Target, HK97 gp10 family phage protein from Bordetella: MATRRAGTLGIQATLKQIRSFEQSMNAEIADVVSETADAVLDSAQRSMRNTSNGQIKGGRPVSQPGEAPNVDSGELVNSLGVDYRGTVADVYTNDFKAAWLEFGIQQMPARPFLGPALQRNRFEFFKKLRGIVEIARKRSGQ
Starting binder, a nanobody numbered straight through from its first residue: QVQLQESGGGLVQAGGSLRLSCAASGSTDSIAAMGWYRQAPGKQREFVAISAFGMSDYAGSVKGRFTISRDNAKNTVYLQMNSLEPEDTAVYYCNVFAELRDYWGQGTQVTVSA

Backbone model:
């Protein structure tokens, strides 16, 4: 009886399922990563555009320490971008004052804007990732 | 508030040198950083060099050719530009970060002929 030649055929079917599972997860992970990076960027920019009524310095109100910096010329807020690299994305800026504002330096207290934006978006990110793993298990384990 | 006075631009042949200066006045006790940016026609303004917190940094395209220096007693930043290339042709802007805001100079034209 040739009803079960499980060796070679079973191995081939299993390998195909593993490749399909991996490809499906990577595409869905990339989508969630890019959506989350966009949300983090948007969240950071909105926090800077919501002008705080702090002390006047240099003819403009500045935010309080611990709050995101207020928009001035737009140089910092417009320098923010996202670099999408498949299952990784970087929310970045090349403006030097970003690090000084985010972490503080010497007599200048921190006014973080990227860290809090990431924090606000991490629950939804992990919720979406957990959903991807659950769906992929259903497909592969049947 | 901070006022900026730039000088030193001009026309120079490729391989030549120029030195830019930018003097800051006014509320200079709050100056955190002084630096240089440039803008070529039809391009976005790009970083050139910065002096902040005892450190200096440069754009990759100018490393080894340009040197930033700072005279804190005069609140003046300098950009020594050596081995100039036609691609360095741009309006150069002094930038000062003080009082949690950016201050910009009027710009000075640097033109490098082939």
């Amino acid at each position: 009886m040739a009803t079960r030649r499980a060796g070679t055929l079973g191995i081939q079917a299993t390998l195909k399922q593993i490749r399909s599972f991996e490809q499906s997860m990577n595409a869905e992970i990339a989508d969630v990563v890019s959506e989350t990076a966009d949300a983090v960027l948007d969240s950071a920019q909105r926090s800077m555009r919501n002008t705080s009524n702090g002390q006047i310095k240099g003819g403009r109100p500045v935010s309080q320490p611990g709050e995101a910096p207020n928009v001035d010329s737009g140089e910092l807020v417009n320098s923010l971008g996202v670099d999408y690299r498949g299952t990784v994305a970087d929310v970045y800026t090349n403006d030097f004052k970003a690090a000084w504002l985010e972490f503080g330096i010497q007599q200048m207290p921190a006014r973080p804007f990227l860290g809090p934006a990431l924090q606000r978006n991490r629950f939804e990110f992990f919720k979406k990732l957990r959903g991807i793993v659950e769906i992929a298990r259903k497909r592969s384990g049947q | 508030q901070v006022q900026l006075q730039e000088s030193g631009g001009g026309l120079v042949q490729a391989g030549g040198s120029l030195r830019l200066s930018c003097a800051a006045s006014g509320s200079t006790d709050s100056i955190a950083a002084m630096g240089w940016y440039r803008q070529a026609p039809g391009k976005q303004r790009e970083f050139v060099a910065i002096s902040a917190f005892g450190m200096s940094d440069y754009a990759g395209s100018v490393k080894g050719r340009f040197t930033i220096s700072r005279d804190n007693a005069k609140n003046t930043v300098y950009l020594q530009m050596n081995s100039l290339e036609p691609e360095d042709t741009a309006v150069y802007y002094c930038n000062v970060f003080a009082e949690l805001r950016d201050y910009w100079g009027q710009g000075t034209q640097v033109t490098v002929s082939a």
Everything said here about structure or binding is computed; none of it has been measured in a laboratory.

Should F97Y be avoided? Prediction: No, it boosts binding, and Tyr97 is carried forward. The residue sits in the binder's CDR3, where Phe97 packs against Lys97 and Trp100 of the target. Tyr97 keeps both neighbors, so the contacts alone don't explain the gain. Perhaps a ring with a polar hydroxyl suits a spot shared by a charged lysine and an aromatic tryptophan.

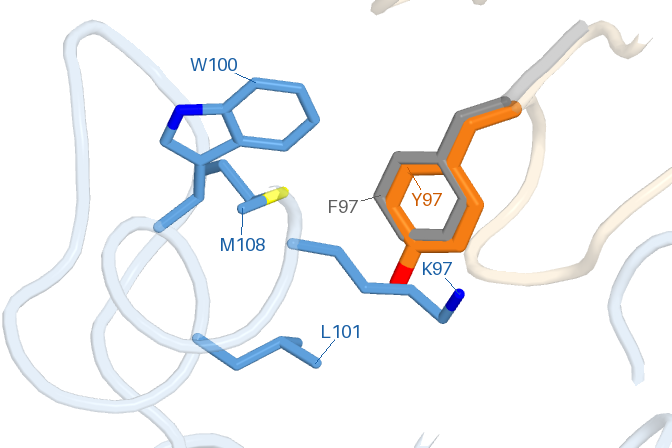
Close-up of F97Y, with the old side chain in gray, the new one in orange and target residues including Lys97 and Trp100 in blue. These views use one predicted model apiece and draw its polar contacts as dashes; the discussion ignores those that don't recur across predictions.

Can you tell me whether D57V improves or worsens binding to the target? Prediction: Neither; it looks neutral, so Asp57 stays. This CDR2 residue only grazes the target's Phe96. Val57 rests against that ring more fully, as one oily group may do with another, yet the extra contact brings no clear predicted benefit.

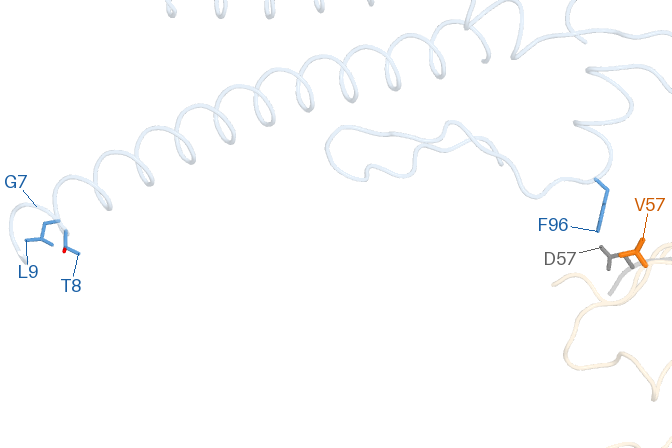
Close-up of D57V, with the target's Phe96 and nearby Gly7, Thr8 and Leu9.

Sorry for my English, but I want to ask: after the D57Q mutation, is the binding to the target going down? Prediction: No, it stays level, and the best design so far is unchanged. Gln57 also settles against the target's Phe96, and the binder's Trp104 gains a contact with the target's Glu75. Between them, Val57 and Gln57 suggest that this position tolerates quite different side chains, at least in this version of the binder.

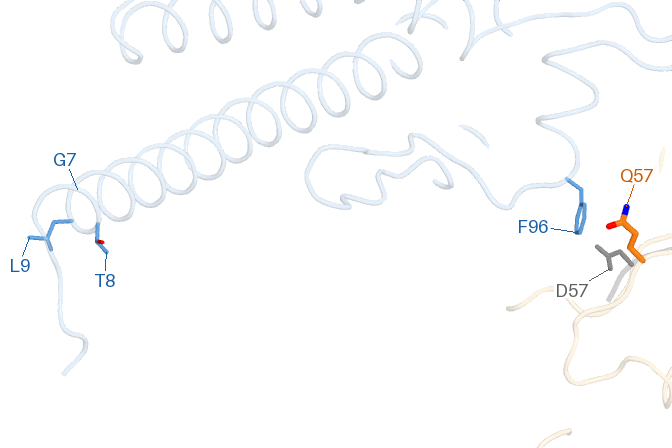
Close-up of D57Q, with the target's Phe96 and nearby Gly7, Thr8 and Leu9.

We would like to know, if possible, whether the F53Y variant should be considered a downgrade from the best design so far. Prediction: Yes, a large downgrade, and Phe53 is kept. Phe53, in CDR2, packs among the target's Trp100, Ile105 and Gln106. With Tyr53 the model no longer settles on a trustworthy arrangement, so no new contacts can be described. One inference is that the added hydroxyl is unwelcome in this largely oily setting, although the same change is welcome at position 97.

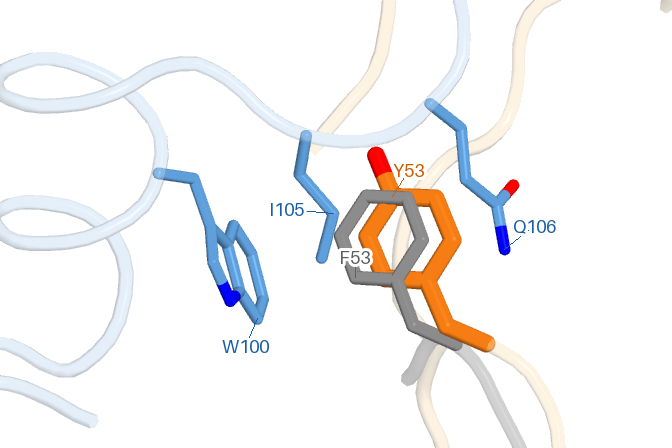
Close-up of F53Y, with the target's Trp100, Ile105 and Gln106.

Does A52G/R101L improve binding, or is it a liability? Prediction: It improves binding, and both edits are carried forward. In CDR2, Ala52 packs on the target's Trp100, while Gly52 hardly reaches it. In CDR3, Arg101 has a salt bridge with the target's Asp72 and a hydrogen bond to the backbone of Gly58, but it also lies near the like-charged Arg60. Leu101 gives up the charge and packs along Lys57, Arg60, Val62 and Asp72. Elsewhere, the binder's Met55 now meets Phe96 and Trp100, and its Glu99 forms a salt bridge with Lys57, while Phe47 loses Phe96. Relief from the repulsion near Arg60 may help, but the two edits arrive together and neither can claim the gain.

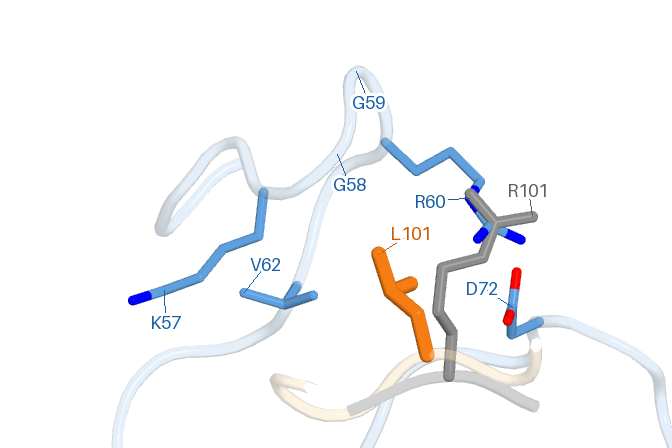
Close-up of R101L, with the target's Lys57, Gly58, Gly59, Arg60, Val62 and Asp72.

Should D102G be avoided? Prediction: Yes, binding drops, and by a lot, so Asp102 stays. This CDR3 residue makes backbone hydrogen bonds to the target's Arg60 and Asp72, and it both packs on and hydrogen-bonds with Ser73. It manages this despite sitting near Asp72, which carries the same charge. The Gly102 version has no dependable predicted pose. Glycine has no side chain to hold the packing on Ser73, which may be part of the problem.

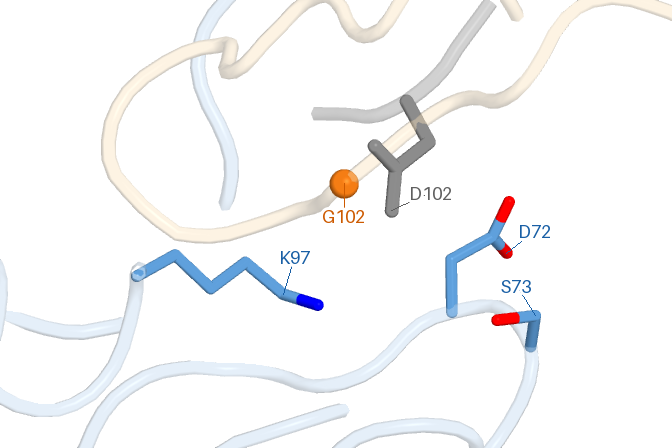
Close-up of D102G, with the target's Asp72, Ser73 and Lys97.

Can you tell me whether F53T/L101Q improves or worsens binding to the target? Prediction: Worsens it, by a wide margin, and neither edit is kept. Phe53 packs on the target's Trp100, Ile105 and Gln106, and Leu101 lies along Lys57, Arg60, Val62 and Asp72. Both replacements are more polar, and Thr53 is also much smaller than Phe53. Less oily contact is a plausible cause, but the new pose is unreliable and this step cannot say which edit does the harm.

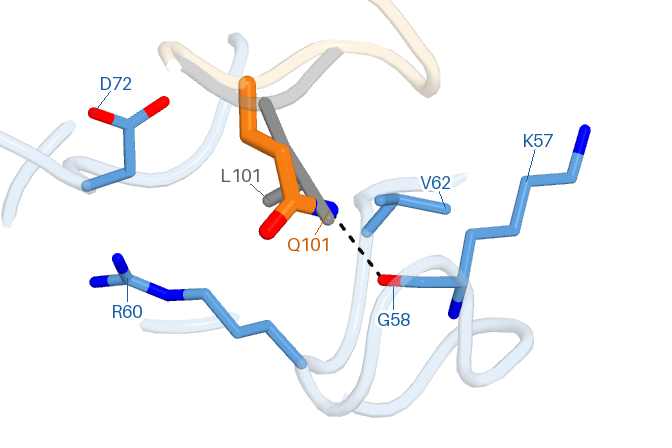
Close-up of L101Q, with the target's Lys57, Gly58, Arg60, Val62 and Asp72.

Sorry for my English, but I want to ask: after the D57V/Y103R mutation, is the binding to the target going down? Prediction: Yes, it goes down, far down, and both edits are dropped. In the best design so far, Asp57 packs on the target's Phe96, while Tyr103, in CDR3, only skims Gly58 and Arg60. D57V alone looks neutral in an earlier version, so suspicion falls on Arg103, whose positive charge would sit near Arg60. That remains an inference, since the edits are not separated here and the modelled pose is unclear.

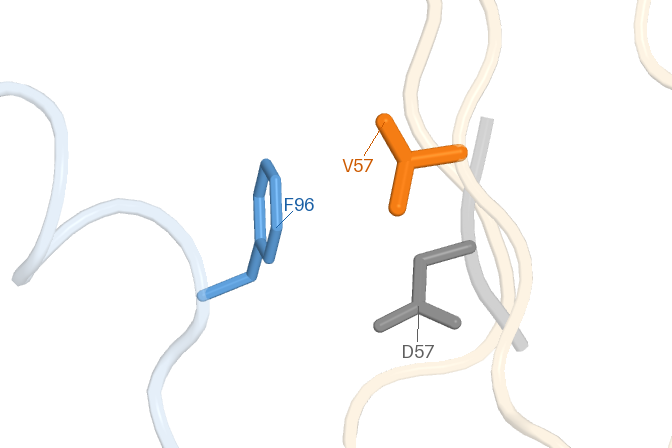
Close-up of D57V, from the D57V/Y103R variant, with the target's Phe96.

We would like to know, if possible, whether the L100R variant should be considered a downgrade from the best design so far. Prediction: Yes, a severe downgrade, and Leu100 remains. This CDR3 leucine packs on the target's Val62 and Arg111. Arg100 would replace an oily side chain with a positive one close to the target's own arginine, so repulsion is a reasonable guess. The model offers no firm pose with which to check it.

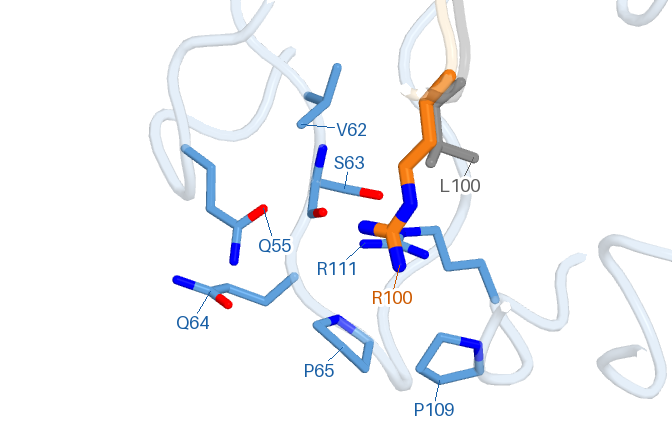
Close-up of L100R laid onto the earlier design's pose, with target residues including Val62, Pro109 and Arg111.

Does Y103H improve binding, or is it a liability? Prediction: It's a liability, plainly though not drastically, and Tyr103 stays. Tyr103 makes only slight contact with the target's Gly58 and Arg60, whereas His103 forms a hydrogen bond with Arg60. On contacts alone this might look like progress, so they don't explain the loss. One new hydrogen bond does not guarantee tighter predicted binding.

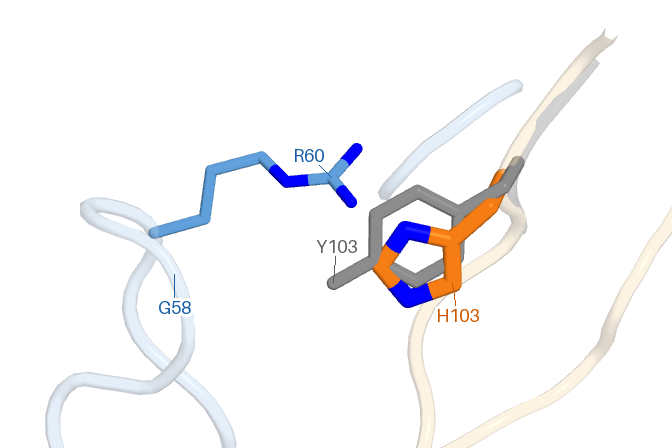
Close-up of Y103H, with the target's Gly58 and Arg60.

Should I50F be avoided? Prediction: No, it boosts binding, and Phe50 joins the best design so far. Ile50, in CDR2, packs on the target's Phe96 alone; Phe50 reaches both Phe96 and Trp100. The binder's Phe47 regains contact with Phe96, while Met55 and Asp57 let go of it. A broad aromatic side chain probably suits this aromatic pair better than a smaller branched one.

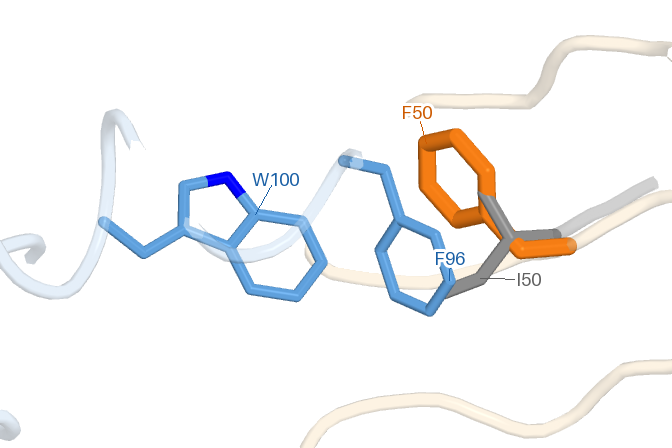
Close-up of I50F, with the target's Phe96 and Trp100.

Can you tell me whether G52N/D102K improves or worsens binding to the target? Prediction: Worsens it, heavily, and both edits are left behind. Gly52 lies lightly by the target's Trp100, and Asp102 holds its hydrogen bonds to Arg60, Asp72 and Ser73. No reliable pose emerges for the pair. Since D102G is damaging by itself, losing Asp102 is a fair suspect, and Lys102 also reverses the charge. Asn52 might contribute too; this step can't tell.

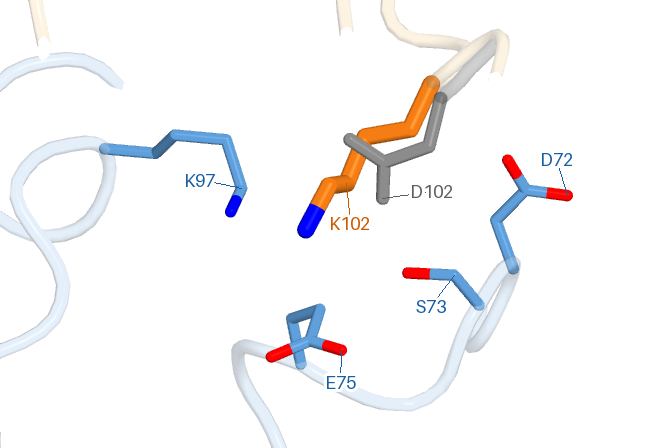
Close-up of D102K laid onto the earlier design's pose, with the target's Asp72, Ser73, Glu75 and Lys97.

Sorry for my English, but I want to ask: after the L101Y mutation, is the binding to the target going down? Prediction: Yes, it goes down, and steeply, so Leu101 is retained. Tyr101 still packs on the target's Arg60, Val62 and Asp72, and its side chain adds a hydrogen bond to the backbone of Pro61, but it leaves Lys57. Around it, Glu99 loses its salt bridge with Lys57, and Asp102 loses hydrogen bonds to Arg60 and Ser73 while gaining a salt bridge with Lys97. Binder residues Tyr37 and Tyr97 pick up Phe96 and Trp100 respectively. The larger side chain may disturb a well-fitted loop, at a cost the new contacts don't repay.

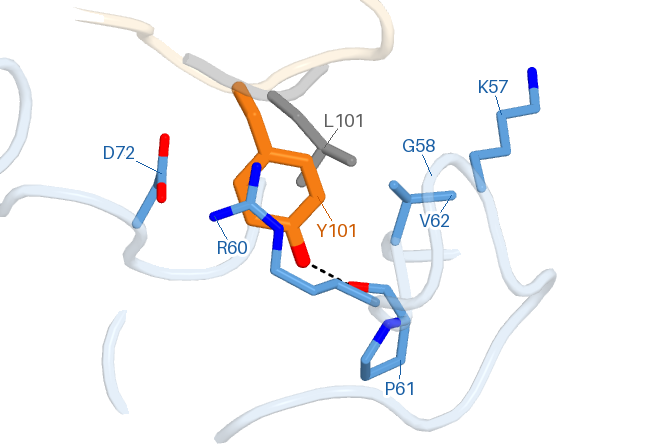
Close-up of L101Y, with the target's Lys57, Gly58, Arg60, Pro61, Val62 and Asp72.

We would like to know, if possible, whether the Y103R variant should be considered a downgrade from the best design so far. Prediction: Yes, a large downgrade, and Tyr103 stays again. Arg103 merely brushes the target's Gly58. Meanwhile Glu99 and Leu101 lose Lys57, and Asp102 loses its backbone hydrogen bond to Arg60, though it gains a salt bridge with Lys97. Repulsion from Arg60 is a likely reason. Tested alone, the edit strengthens the earlier suspicion about D57V/Y103R.

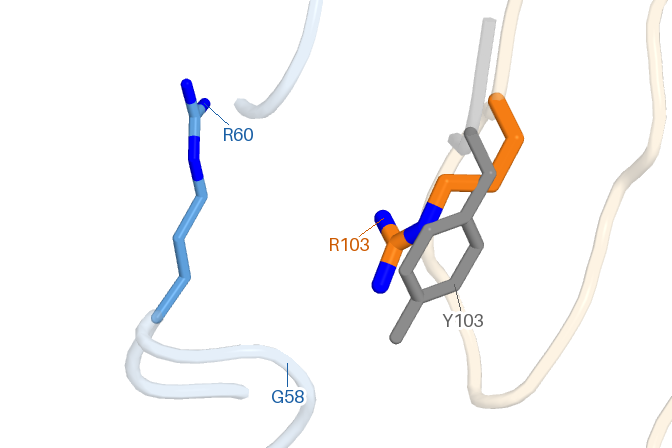
Close-up of Y103R, with the target's Gly58 and Arg60.

Does A33D improve binding, or is it a liability? Prediction: It's a liability, and a serious one, so Ala33 remains. This small CDR1 residue packs against the target's Phe96 and Trp100. Asp33 would bring a negative charge to two oily rings, a poor match in general. The model gives no pose solid enough to show what happens instead.

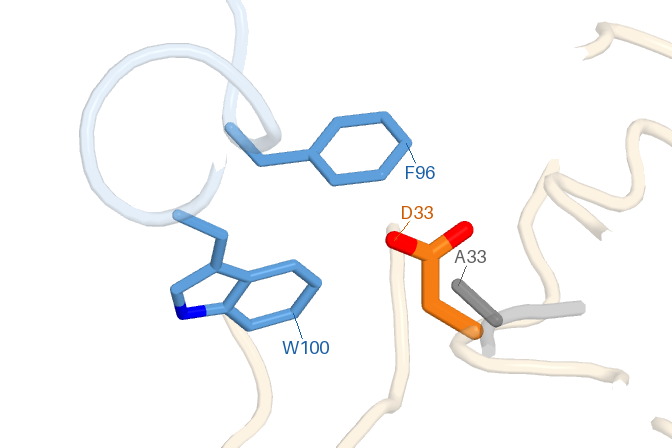
Close-up of A33D, with the target's Phe96 and Trp100.

Should L101N/D102G be avoided? Prediction: Yes, binding drops sharply, and neither edit is adopted. Leu101 supplies packing along the target's Lys57, Arg60, Val62 and Asp72; its neighbor Asp102 supplies the hydrogen bonds to Arg60, Asp72 and Ser73. D102G is already harmful alone in an earlier version, so it may account for much of this. What Asn101 adds is unknown, and the predicted pose is too uncertain to help.

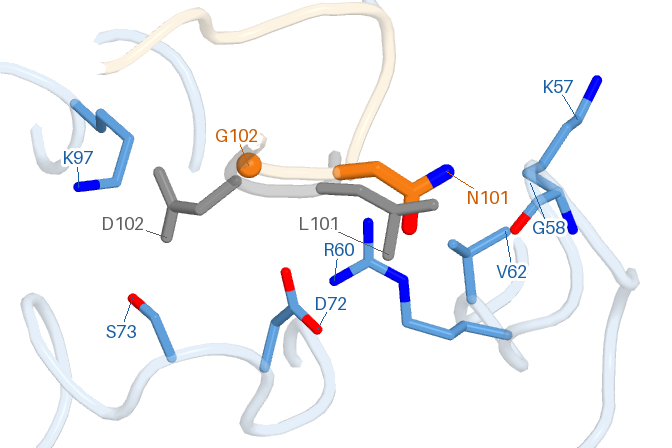
Close-up of L101N/D102G laid onto the earlier design's pose, with target residues including Lys57, Arg60, Asp72 and Ser73.

Can you tell me whether G52L improves or worsens binding to the target? Prediction: Worsens it, by a great deal, and Gly52 is kept. Leu52 does pack on the target's Trp100, which Gly52 scarcely meets. But Phe53 and Met55 both lose that same tryptophan, and Tyr37 loses Glu75. The likely reading is crowding: the bulkier side chain takes space that its neighbors were using.

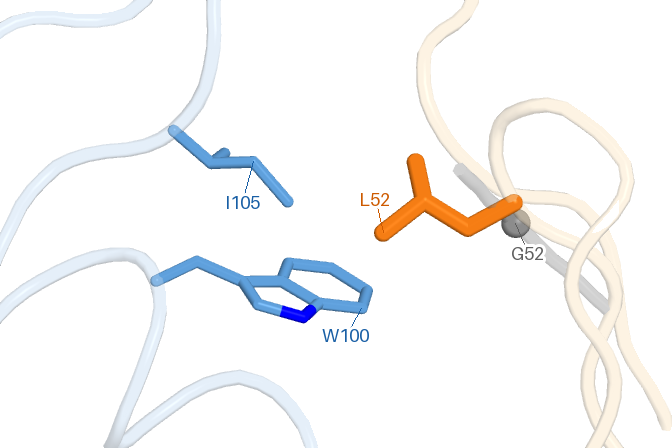
Close-up of G52L, with the target's Trp100 and Ile105.

Sorry for my English, but I want to ask: after the F50W/L101P mutation, is the binding to the target going down? Prediction: Yes, it goes down, very markedly, and both edits are rejected. Phe50 packs on the target's Phe96 and Trp100, and Leu101 on Lys57, Arg60, Val62 and Asp72. Trp50 is bulkier and Pro101 is more rigid, so either could upset the fit. With no settled pose and no single-edit test of either, the blame can't be divided.

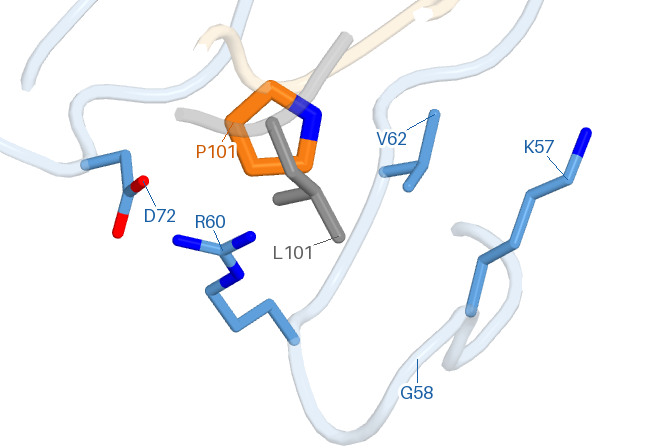
Close-up of L101P, from the F50W/L101P variant, with the target's Lys57, Gly58, Arg60, Val62 and Asp72.

So which design comes out best? It is the start plus F97Y, A52G/R101L and I50F, and it is predicted to bind far better than the start.
Best design: QVQLQESGGGLVQAGGSLRLSCAASGSTDSIAAMGWYRQAPGKQREFVAFSGFGMSDYAGSVKGRFTISRDNAKNTVYLQMNSLEPEDTAVYYCNVYAELLDYWGQGTQVTVSA

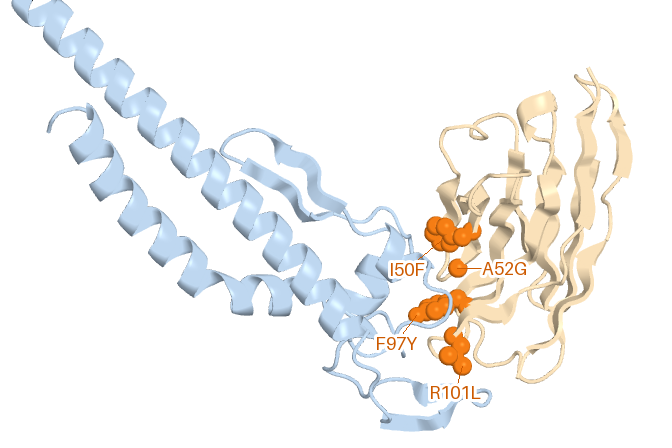
The whole final complex, with the target in pale blue, the binder in pale orange and the side chains that differ from the start as orange spheres.

What, then, does this target want from a binder? The predictions favor an oily, well-fitted surface over the target's Phe96 and Trp100. Phe53 should stay phenylalanine, since even tyrosine is costly there. Position 50 gains from phenylalanine over isoleucine; tryptophan remains unresolved. Position 33 should avoid a negative charge, and position 52 is best left as glycine now, because leucine appears to displace useful neighbors. Tyrosine is favored over phenylalanine at position 97.

Along the target's Lys57, Arg60, Val62, Asp72 and Ser73, the predictions favor Leu101 and Asp102 side by side. Tyrosine at 101 and glycine at 102 each fail alone; glutamine, asparagine and proline at 101, and lysine at 102, fail only in company, so their own effects are less certain. Leu100 should stay oily near Val62 and Arg111, and Tyr103 should not become arginine or, to a lesser degree, histidine. Glu99, paired with Lys57, and Arg45, paired with Glu75, look worth keeping, though neither is tested. Position 57 looks permissive, but only in an early version. Above all, avoid adding positive charge near the target's arginines, and don't count a new contact as a gain until its effect on the neighbors is clear.